The starting design was a small helical binder set against a SnoaL-like domain-containing protein from Atheliaceae.

Target sequence: MGQTPLQSAAESLFADIAAQKTPQSLLSHFSTTETVTIQHNYVHSTSPHLFVGLHAVRSYFDLLALHWTRDDMQIQECSDDADKRQVVVKASVRWTWRRSKKSWREEFTCTLDFDEWLKVSKFVVESSPPENNCVMLAVEDMTV

Starting binder: SKLKKEYTEEELKNMSFEEAKKAAKELIRQAKEKALKENNHGLAIYILGLFAALEDGDKEFAIFNSLEIYKFFQ

Modelled complex:
């Protein structure tokens, strides 16, 4: 049995992310019919920092491209739930912080909710372990 | 922990470039300690944004990120 349409949509997004496609071109994977959200890892319990709308999705990917290059993305698992229109992707990627040129491998689980046209409406990234993510590692490395 | 100095949006807008840069660097130092201690990703995003704004000389973006950072110290 081949890939489901949901799995194909999720893998297409991650292929484009891995290829470092521009933030503008990545927007083509996201819903124009539902309000889109991206959630990042949160240790702050009272107010998750939620990116809402396509403008904010663009800003999220702009932020990633501003600070890091990425390579060697490996998808370990891609499982779907057609009833929920959801895909869970377990993957890893090597980030290189542009400022220090140091590299770190982040393992993460990404949960994707899709609209009826197989466009992403919700994108949730959780690093494993939570502290090993490109944002926290860059802040730790930062010197001012 | 409590910030040593918070500036209003108006104060930040009225600062010279050099004053704003000094204020932003101090804010980053304090906020970095909190973000790492608490593993706070939301705060960390705004710290990186402020750092990028300094590199780019983008005063408006620096003000935006500074004001967001202040919210974590309320």
């Amino acid at each position: 049995m081949g890939q489901t349409p949901l799995q194909s949509a999720a893998e297409s997004l991650f292929a484009d992310i891995a290829a470092q496609k521009t933030p503008q071109s990545l927007l083509s994977h996201f819903s124009t019919t539902e309000t889109v959200t991206i959630q990042h890892n949160y240790v702050h319990s009272t107010s998750p920092h939620l990116f809402v709308g396509l403008h904010a999705v663009r800003s999220y990917f702009d932020l990633l491209a501003l600070h890091w290059t990425r390579d060697d993305m490996q998808i370990q698992e891609c499982s779907d739930d057609a009833d929920k229109r959801q895909v869970v992707v377990k993957a890893s990627v090597r980030w290189t912080w542009r400022r220090s040129k140091k590299s770190w491998r982040e393992e993460f689980t990404c949960t994707l909710d899709f609209d009826e046209w197989l466009k992403v409406s919700k994108f949730v990234v959780e690093s494993s372990p939570p502290e090993n993510n490109c944002v926290m590692l860059a802040v730790e490395d930062m010197t001012v | 922990s409590k910030l040593k100095k918070e500036y209003t949006e108006e104060e930040l807008k009225n600062m010279s470039f050099e004053e704003a840069k000094k204020a932003a660097k101090e804010l980053i130092r304090q906020a970095k300690e909190k973000a790492l201690k608490e593993n706070n990703h939301g705060l960390a995003i705004y710290i990186l944004g402020l750092f990028a704004a300094l590199e780019d000389g983008d005063k408006e973006f620096a003000i935006f990120n500074s004001l967001e950072i202040y919210k974590f110290f309320q």

The binder's third helix laid Ile45 and Leu48 on a hydrophobic patch that included target Phe51, Leu63, Val135 and Val139. From the second helix, Lys32 hydrogen-bonded to the backbone of target Val139, Glu140 and Met142. All structures and binding effects here came from computation, not experiment. Each variant was compared with its parent, the best design so far, and residues belong to the binder unless assigned to the target.

In Ile45Leu/Phe61Leu, Ile45 had rested on target Phe51, Leu63 and Val135, while Phe61 had no steady partner. The predicted effect was negative. Leu45 added target Tyr42 and His49, and Leu61 reached target His55 and Ser59, but the binder shifted and Lys32 lost its bond to target Val139, perhaps offsetting those gains.

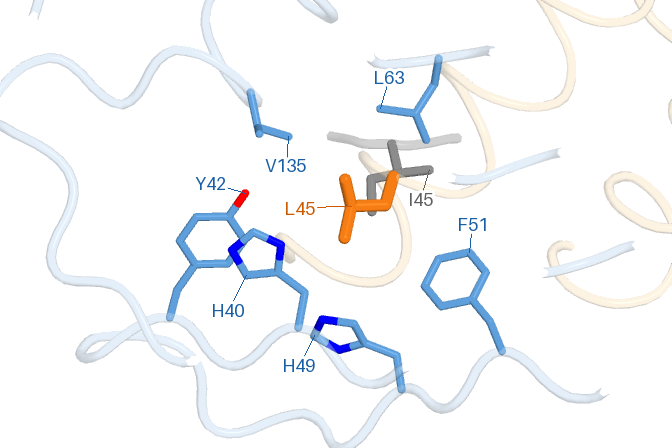
Ile45Leu near target Phe51, Leu63 and Val135, with the old side chain gray, the new one orange and target residues blue. In every panel, a dashed line is a polar contact in that particular model; the discussion ignores those that don't recur across predictions.

Arg29Met/Gly42Tyr/Ala44Trp/Ala52Trp replaced an arginine lying on target Val144, an alanine on target Leu66, and small residues at 42 and 44 that only grazed the surface. The predicted effect was strongly negative, with no reliable pose. Three new aromatic rings may have overcrowded the third helix's binding face.

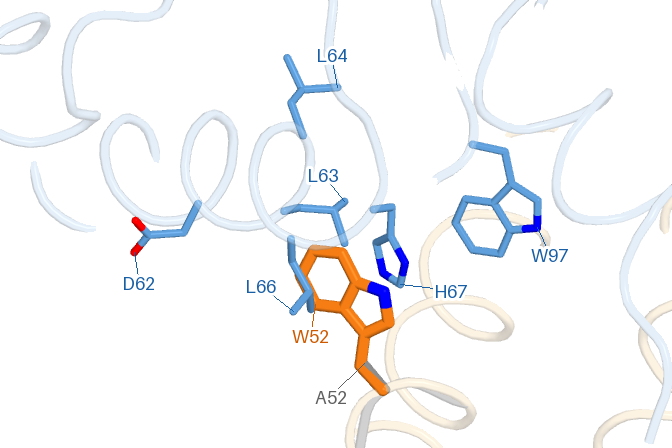
Ala52Trp, laid onto the parent's pose, near target Asp62, Leu63 and Leu66.

Leu36Glu/Asn40Ser altered a leucine packed against target Val139 and Glu140 and an asparagine brushing target Met136. A large negative effect was predicted, and placement became uncertain. Glutamate would put like charge beside target Glu140, a plausible cause.

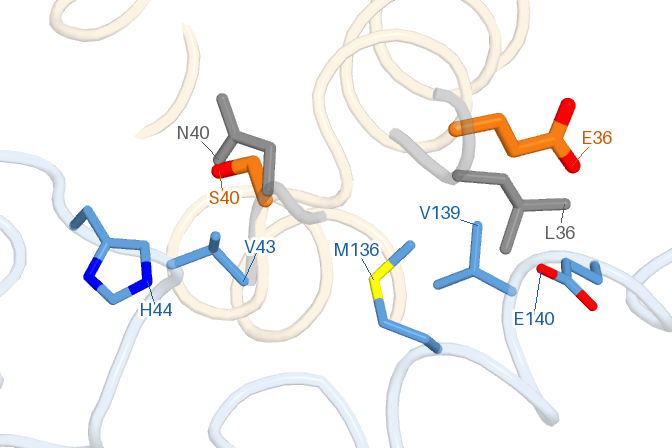
Leu36Glu/Asn40Ser near target Met136, Val139 and Glu140.

Glu38Ile/Ile45Tyr changed a glutamate without lasting contacts and the isoleucine on the hydrophobic patch. The predicted effect was sharply negative. No dependable complex emerged, possibly because tyrosine brought bulk and a hydroxyl into nonpolar surroundings.

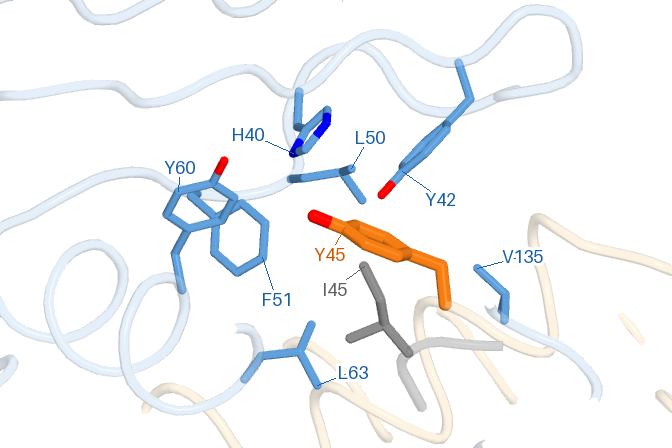
Ile45Tyr near target Phe51, Tyr60 and Leu63.

Leu36Phe/Glu38Ala/Ala44Gly/Ile45Phe revisited positions 36, 38 and 45, and trimmed an alanine that skimmed target Val135, Met136 and Val139. The predicted effect was negative. Phe45 added target Tyr60, but Phe36 lost target Val139, and Lys32 lost its bond to target Glu140. Glycine may also have destabilized the helix.

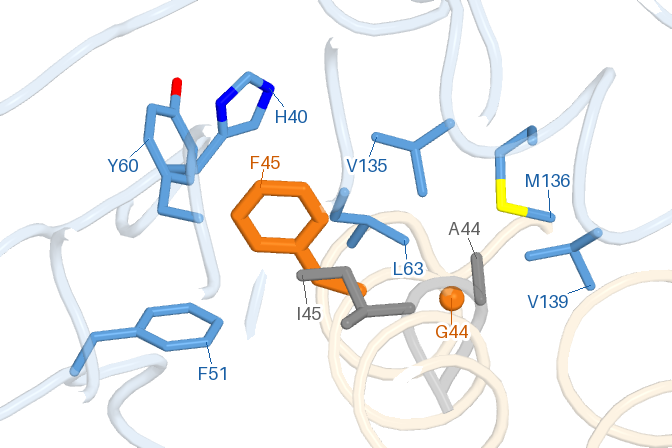
Ile45Phe and Ala44Gly near target Phe51, Tyr60, Val135 and Val139.

Asn39Met/Asn40Glu replaced loop asparagines, the first touching target Glu131 and the second just reaching target Met136. The prediction was strongly negative, without a trustworthy pose. Such sparse contacts hardly explained it, though asparagine often supports turns.

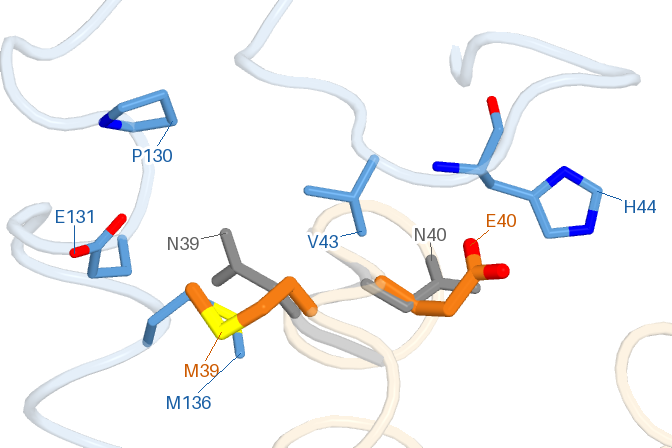
Asn39Met/Asn40Glu, laid onto the parent's pose, near target Glu131 and Met136.

Lys32Arg/Glu38Asp/Tyr46Leu/Phe72Trp changed the backbone-binding lysine, the free glutamate and two rings resting on target His49. A large negative effect was predicted, and the binder found no convincing position. Arginine's broad tip might have fitted the backbone site poorly.

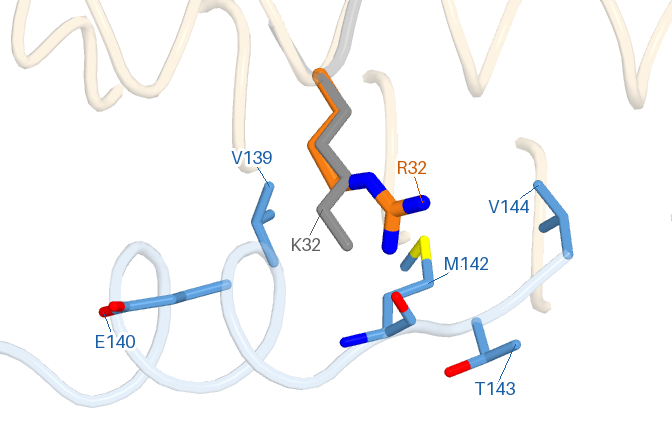
Lys32Arg, laid onto the parent's pose, near target Val139, Glu140 and Met142.

Leu36Ile/Ala44Trp/Ile45Leu/Phe51His combined changes on and beside the hydrophobic patch with replacement of Phe51, which lay against target Arg99, Met142 and Val144. The predicted effect was heavily negative and the pose unreliable. As in the earlier variant containing it, Trp44 may have lacked room.

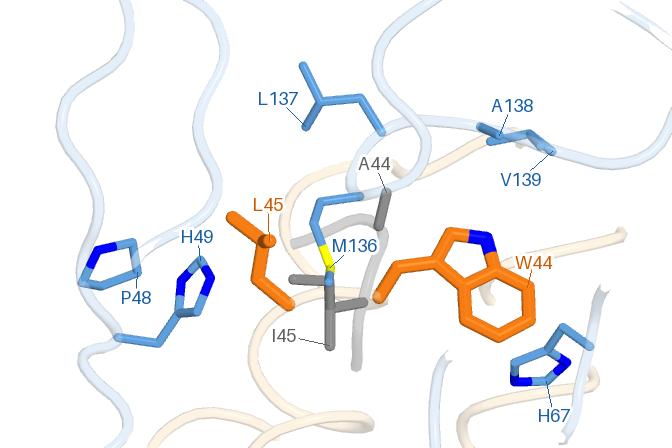
Ile45Leu and Ala44Trp with target His49, Met136 and Val139.

In Glu6Met/Ala23Val/Asn39Lys/Ile45Phe, only Asn39, on target Glu131, and Ile45, on the patch, had held steady contacts. The predicted effect was negative. Lys39 merely brushed target Met136, whereas Phe45 added target His40 and Tyr60. Wider contact at 45 again brought no overall benefit, for reasons that remained unclear.

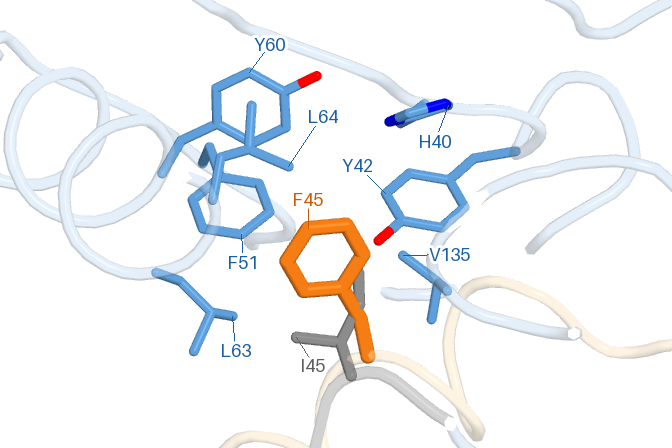
Ile45Phe near target His40, Phe51 and Tyr60.

His41Phe/Gly49Met/Asp56Asn/Phe61Leu replaced three residues without steady contacts, plus a histidine hydrogen-bonded to target Asn133 and the backbone of target Pro130. The predicted effect was strongly positive, and this variant became the parent.

Phe41 packed against target Tyr42, Val135 and Met136, and Met49 reached target Phe51, Ser59, Tyr60 and Leu63. Leu61 met target His55 and Arg58, while Asn56 grazed target Asp62. The binder shifted, trading Glu55's salt bridge with target Arg99 for a hydrogen bond from Glu60 to target His55. Added nonpolar burial probably outweighed the lost polar bonds, and methionine favors helices more than glycine does, but no substitution could be credited alone.

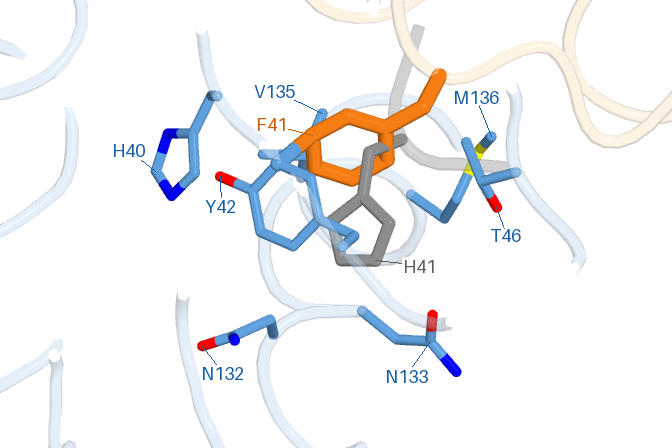
His41Phe near target Tyr42, Asn133, Val135 and Met136.

Asn40Ser/Ile45Leu changed the asparagine near target Met136 and the isoleucine now on target Phe51 and Val135. The predicted effect was strongly negative. Leu45 added target Leu63, but the pose moved, parting Leu48 from that same residue and Leu36 from target Val139. Neighboring packing seemed to have suffered.

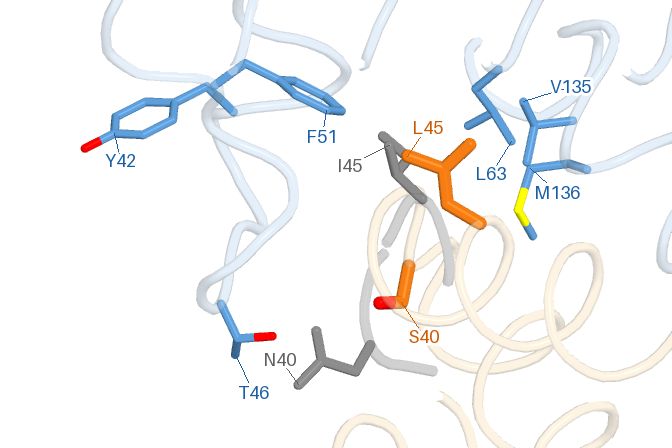
Asn40Ser/Ile45Leu near target Phe51, Leu63 and Met136.

Ser1Gln/Ile45Leu paired the same change at 45 with one at the noncontacting terminus. A negative effect was predicted. Leu45 kept isoleucine's partners and Gln1 gained none, suggesting that isoleucine's branching simply fitted better.

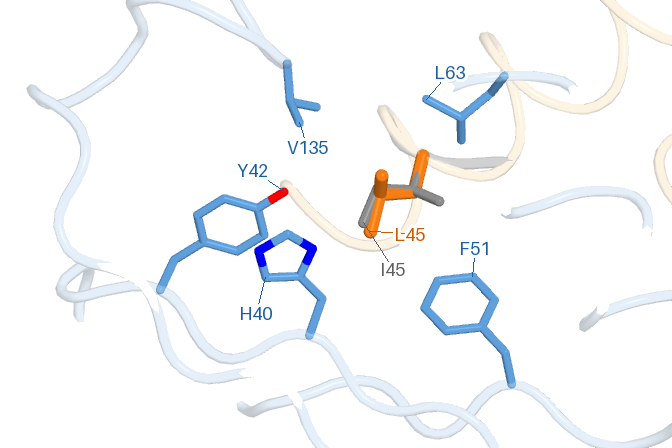
Ile45Leu near target Phe51 and Val135.

Ile28Glu/Tyr46Trp/Leu48Ala/Leu61Ala altered Ile28 on target Met142 and Val144, Tyr46 on target His49 and Phe51, Leu48 on the patch, and Leu61 on target His55 and Arg58. The predicted effect was severely negative, leaving no credible pose. Shortening two leucines and introducing charge at 28 probably removed too much hydrophobic packing.

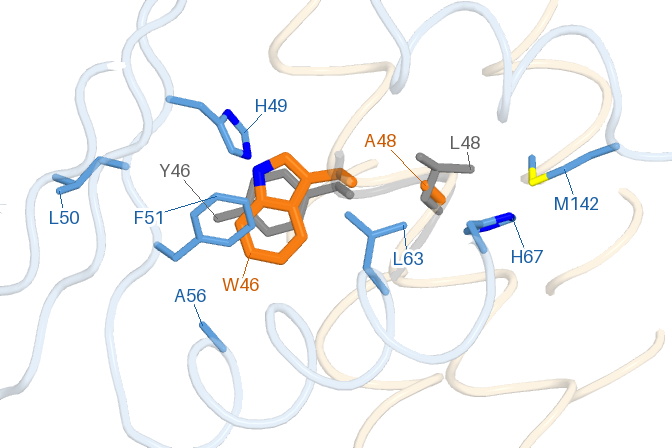
Leu48Ala and Tyr46Trp near target His49, Phe51 and Leu63.

Lys32Gly/Leu48Tyr replaced the backbone-binding lysine and the leucine nestled among target Leu63, Val135, Ala138 and Val139. The prediction was strongly negative, with placement unresolved. Glycine could not supply lysine's hydrogen bonds, and tyrosine may have been too large.

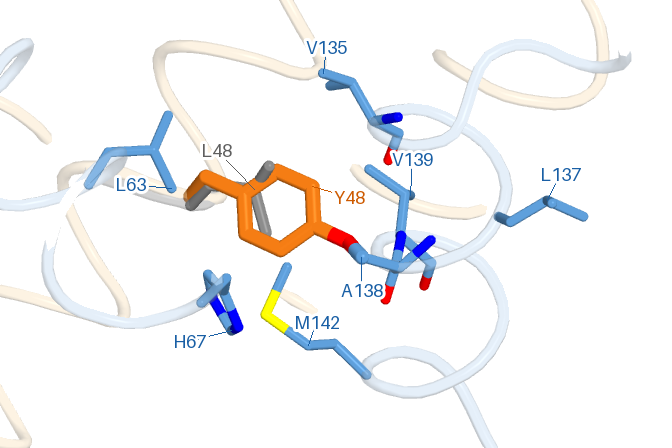
Leu48Tyr near target Leu63, Val135, Ala138 and Val139.

Ile28Phe/Phe41Met changed residues lying, respectively, on target Met142 and Val144 and on target Tyr42, Val135 and Met136. A large negative effect was predicted. Phe28 kept its partners, but Met41 lost target Met136, Ile47 lost target Met142, and Lys32 lost its bond to target Val139. Either added bulk at 28 or the missing ring at 41 could have been responsible.

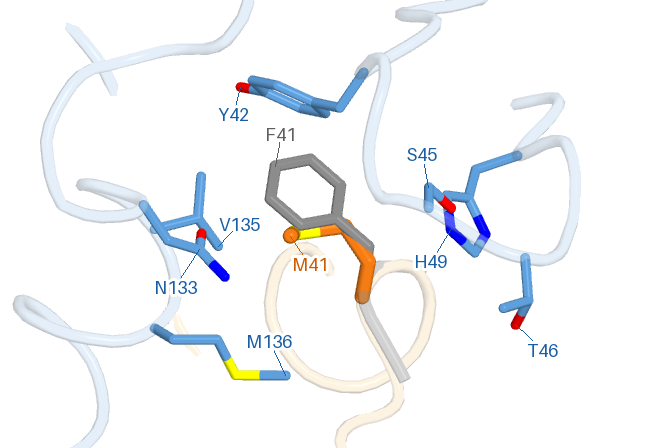
Phe41Met near target Tyr42, Val135 and Met136.

Ala52Arg/Phe64Leu replaced an alanine against target Asp62 and a ring against target His55 and Ala56. The predicted effect was strongly negative, and no clear pose formed. Despite its complementary charge, arginine may have been too bulky, like tryptophan at 52 before it.

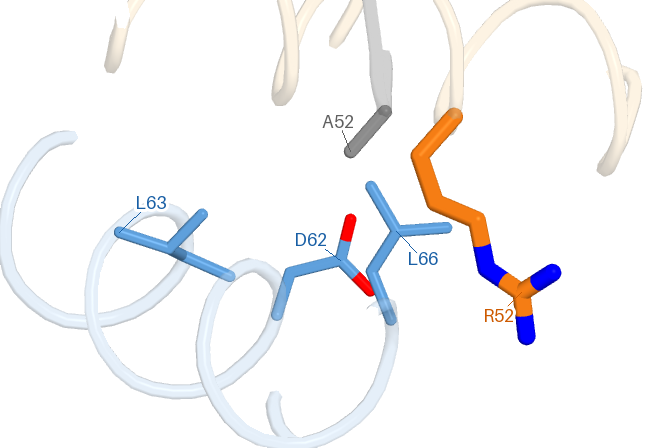
Ala52Arg near target Asp62, Leu63 and Leu66.

Lys32Arg/Met49Ile changed the lysine and the methionine spanning target Phe51, Ser59, Tyr60 and Leu63. Its predicted effect was markedly negative. Arg32 retained a backbone bond only to target Met142, Ile49 touched only target Leu63, and Ala52 and Leu61 lost their contacts. Arginine's shape and isoleucine's shorter reach both appeared to loosen the fit.

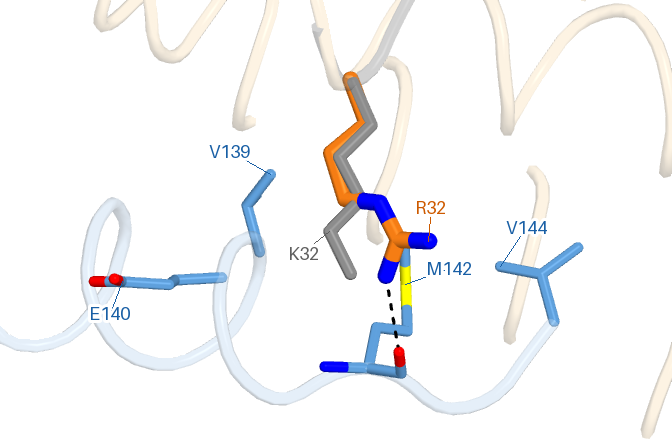
Lys32Arg, with the parent laid onto the new pose, near target Val139, Glu140 and Met142.

Asn39Lys/Tyr46Val replaced an asparagine skimming target Thr46 and Met136 and a tyrosine that hydrogen-bonded to target His49 and lay on target Phe51. The predicted effect was positive, making this the new parent. Val46 kept only target Phe51, and Lys39 made just glancing contacts. Although Ile45 lost target Val135, Phe41 gained target His40, and Leu48 and Phe51 gained target His67. The smaller residue at 46 may have let the helix settle, though its contribution was not isolated.

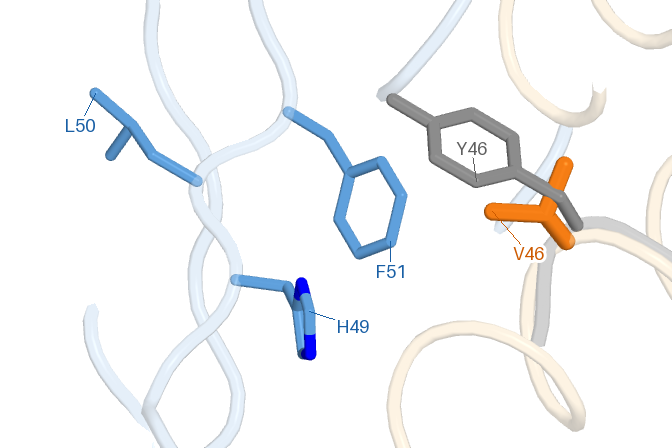
Tyr46Val near target His49, Leu50 and Phe51.

Arg29His/Leu36Phe/Phe64Tyr/Glu68Arg changed the now unengaged Arg29, Leu36 on target Val139 and Glu140, Phe64 on target His55 and Ala56, and Glu68, which brushed target Phe51. A strongly negative effect was predicted. His29 reached target Val144, Phe36 added target Met136, Arg68 met target Phe51, and Tyr64 bonded to the backbone of target Val52. Tyr64 lost target Ala56 and Phe72 lost target His49, but these losses hardly explained so large a decline.

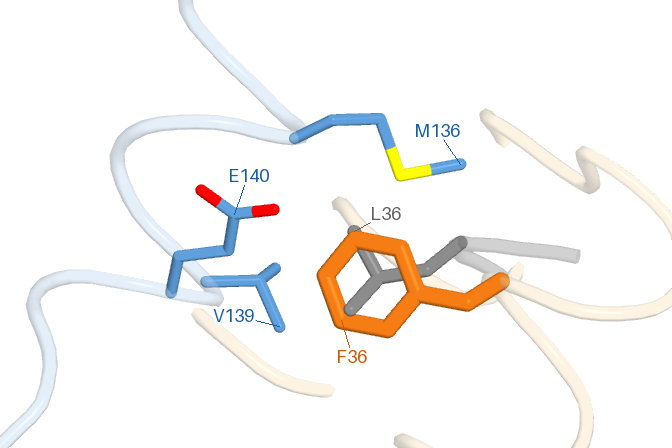
Leu36Phe near target Met136, Val139 and Glu140.

The best design carried Asn39Lys/His41Phe/Tyr46Val/Gly49Met/Asp56Asn/Phe61Leu. Its interface was modelled with confidence, and its predicted effect relative to the start was strongly positive.

Final binder: SKLKKEYTEEELKNMSFEEAKKAAKELIRQAKEKALKEKNFGLAIVILMLFAALENGDKELAIFNSLEIYKFFQ

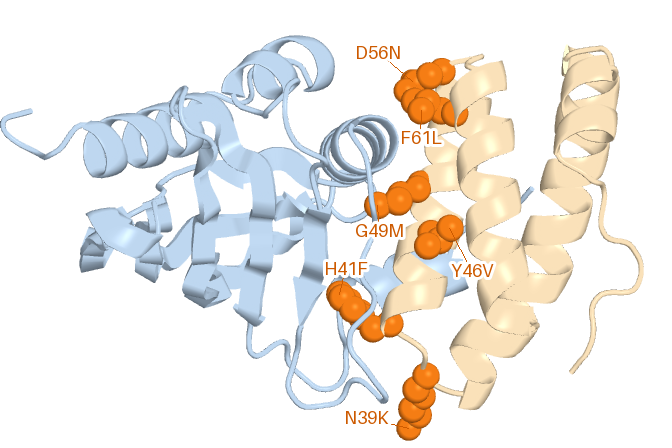
The final complex, with the target pale blue, the binder pale orange and side chains differing from the start as orange spheres.

For this target, the predictions favored a closely fitted hydrophobic third helix: an aromatic ring at 41 beside target Tyr42 and Val135, isoleucine at 45 and valine at 46 on target Phe51, leucine at 48 among target Leu63, Val135 and Val139, and a long, flexible methionine at 49 reaching target Tyr60. Phe51 covered target Leu66 and Met142. On one flank, they favored Lys32 bonding to the target backbone between aliphatic Ile28 and Leu36. On the other, they favored Leu61 and Phe64 around target His55, with Glu60 supplying a hydrogen bond.

They disfavored variants with bulky residues at 44 or 52, leucine or aromatics at 45, acids at 28 or 36, or replacements for Lys32, Asn40 or Leu48. Because substitutions always came in groups, these preferences remained inferences, but extra contacts alone were a poor guide to predicted binding.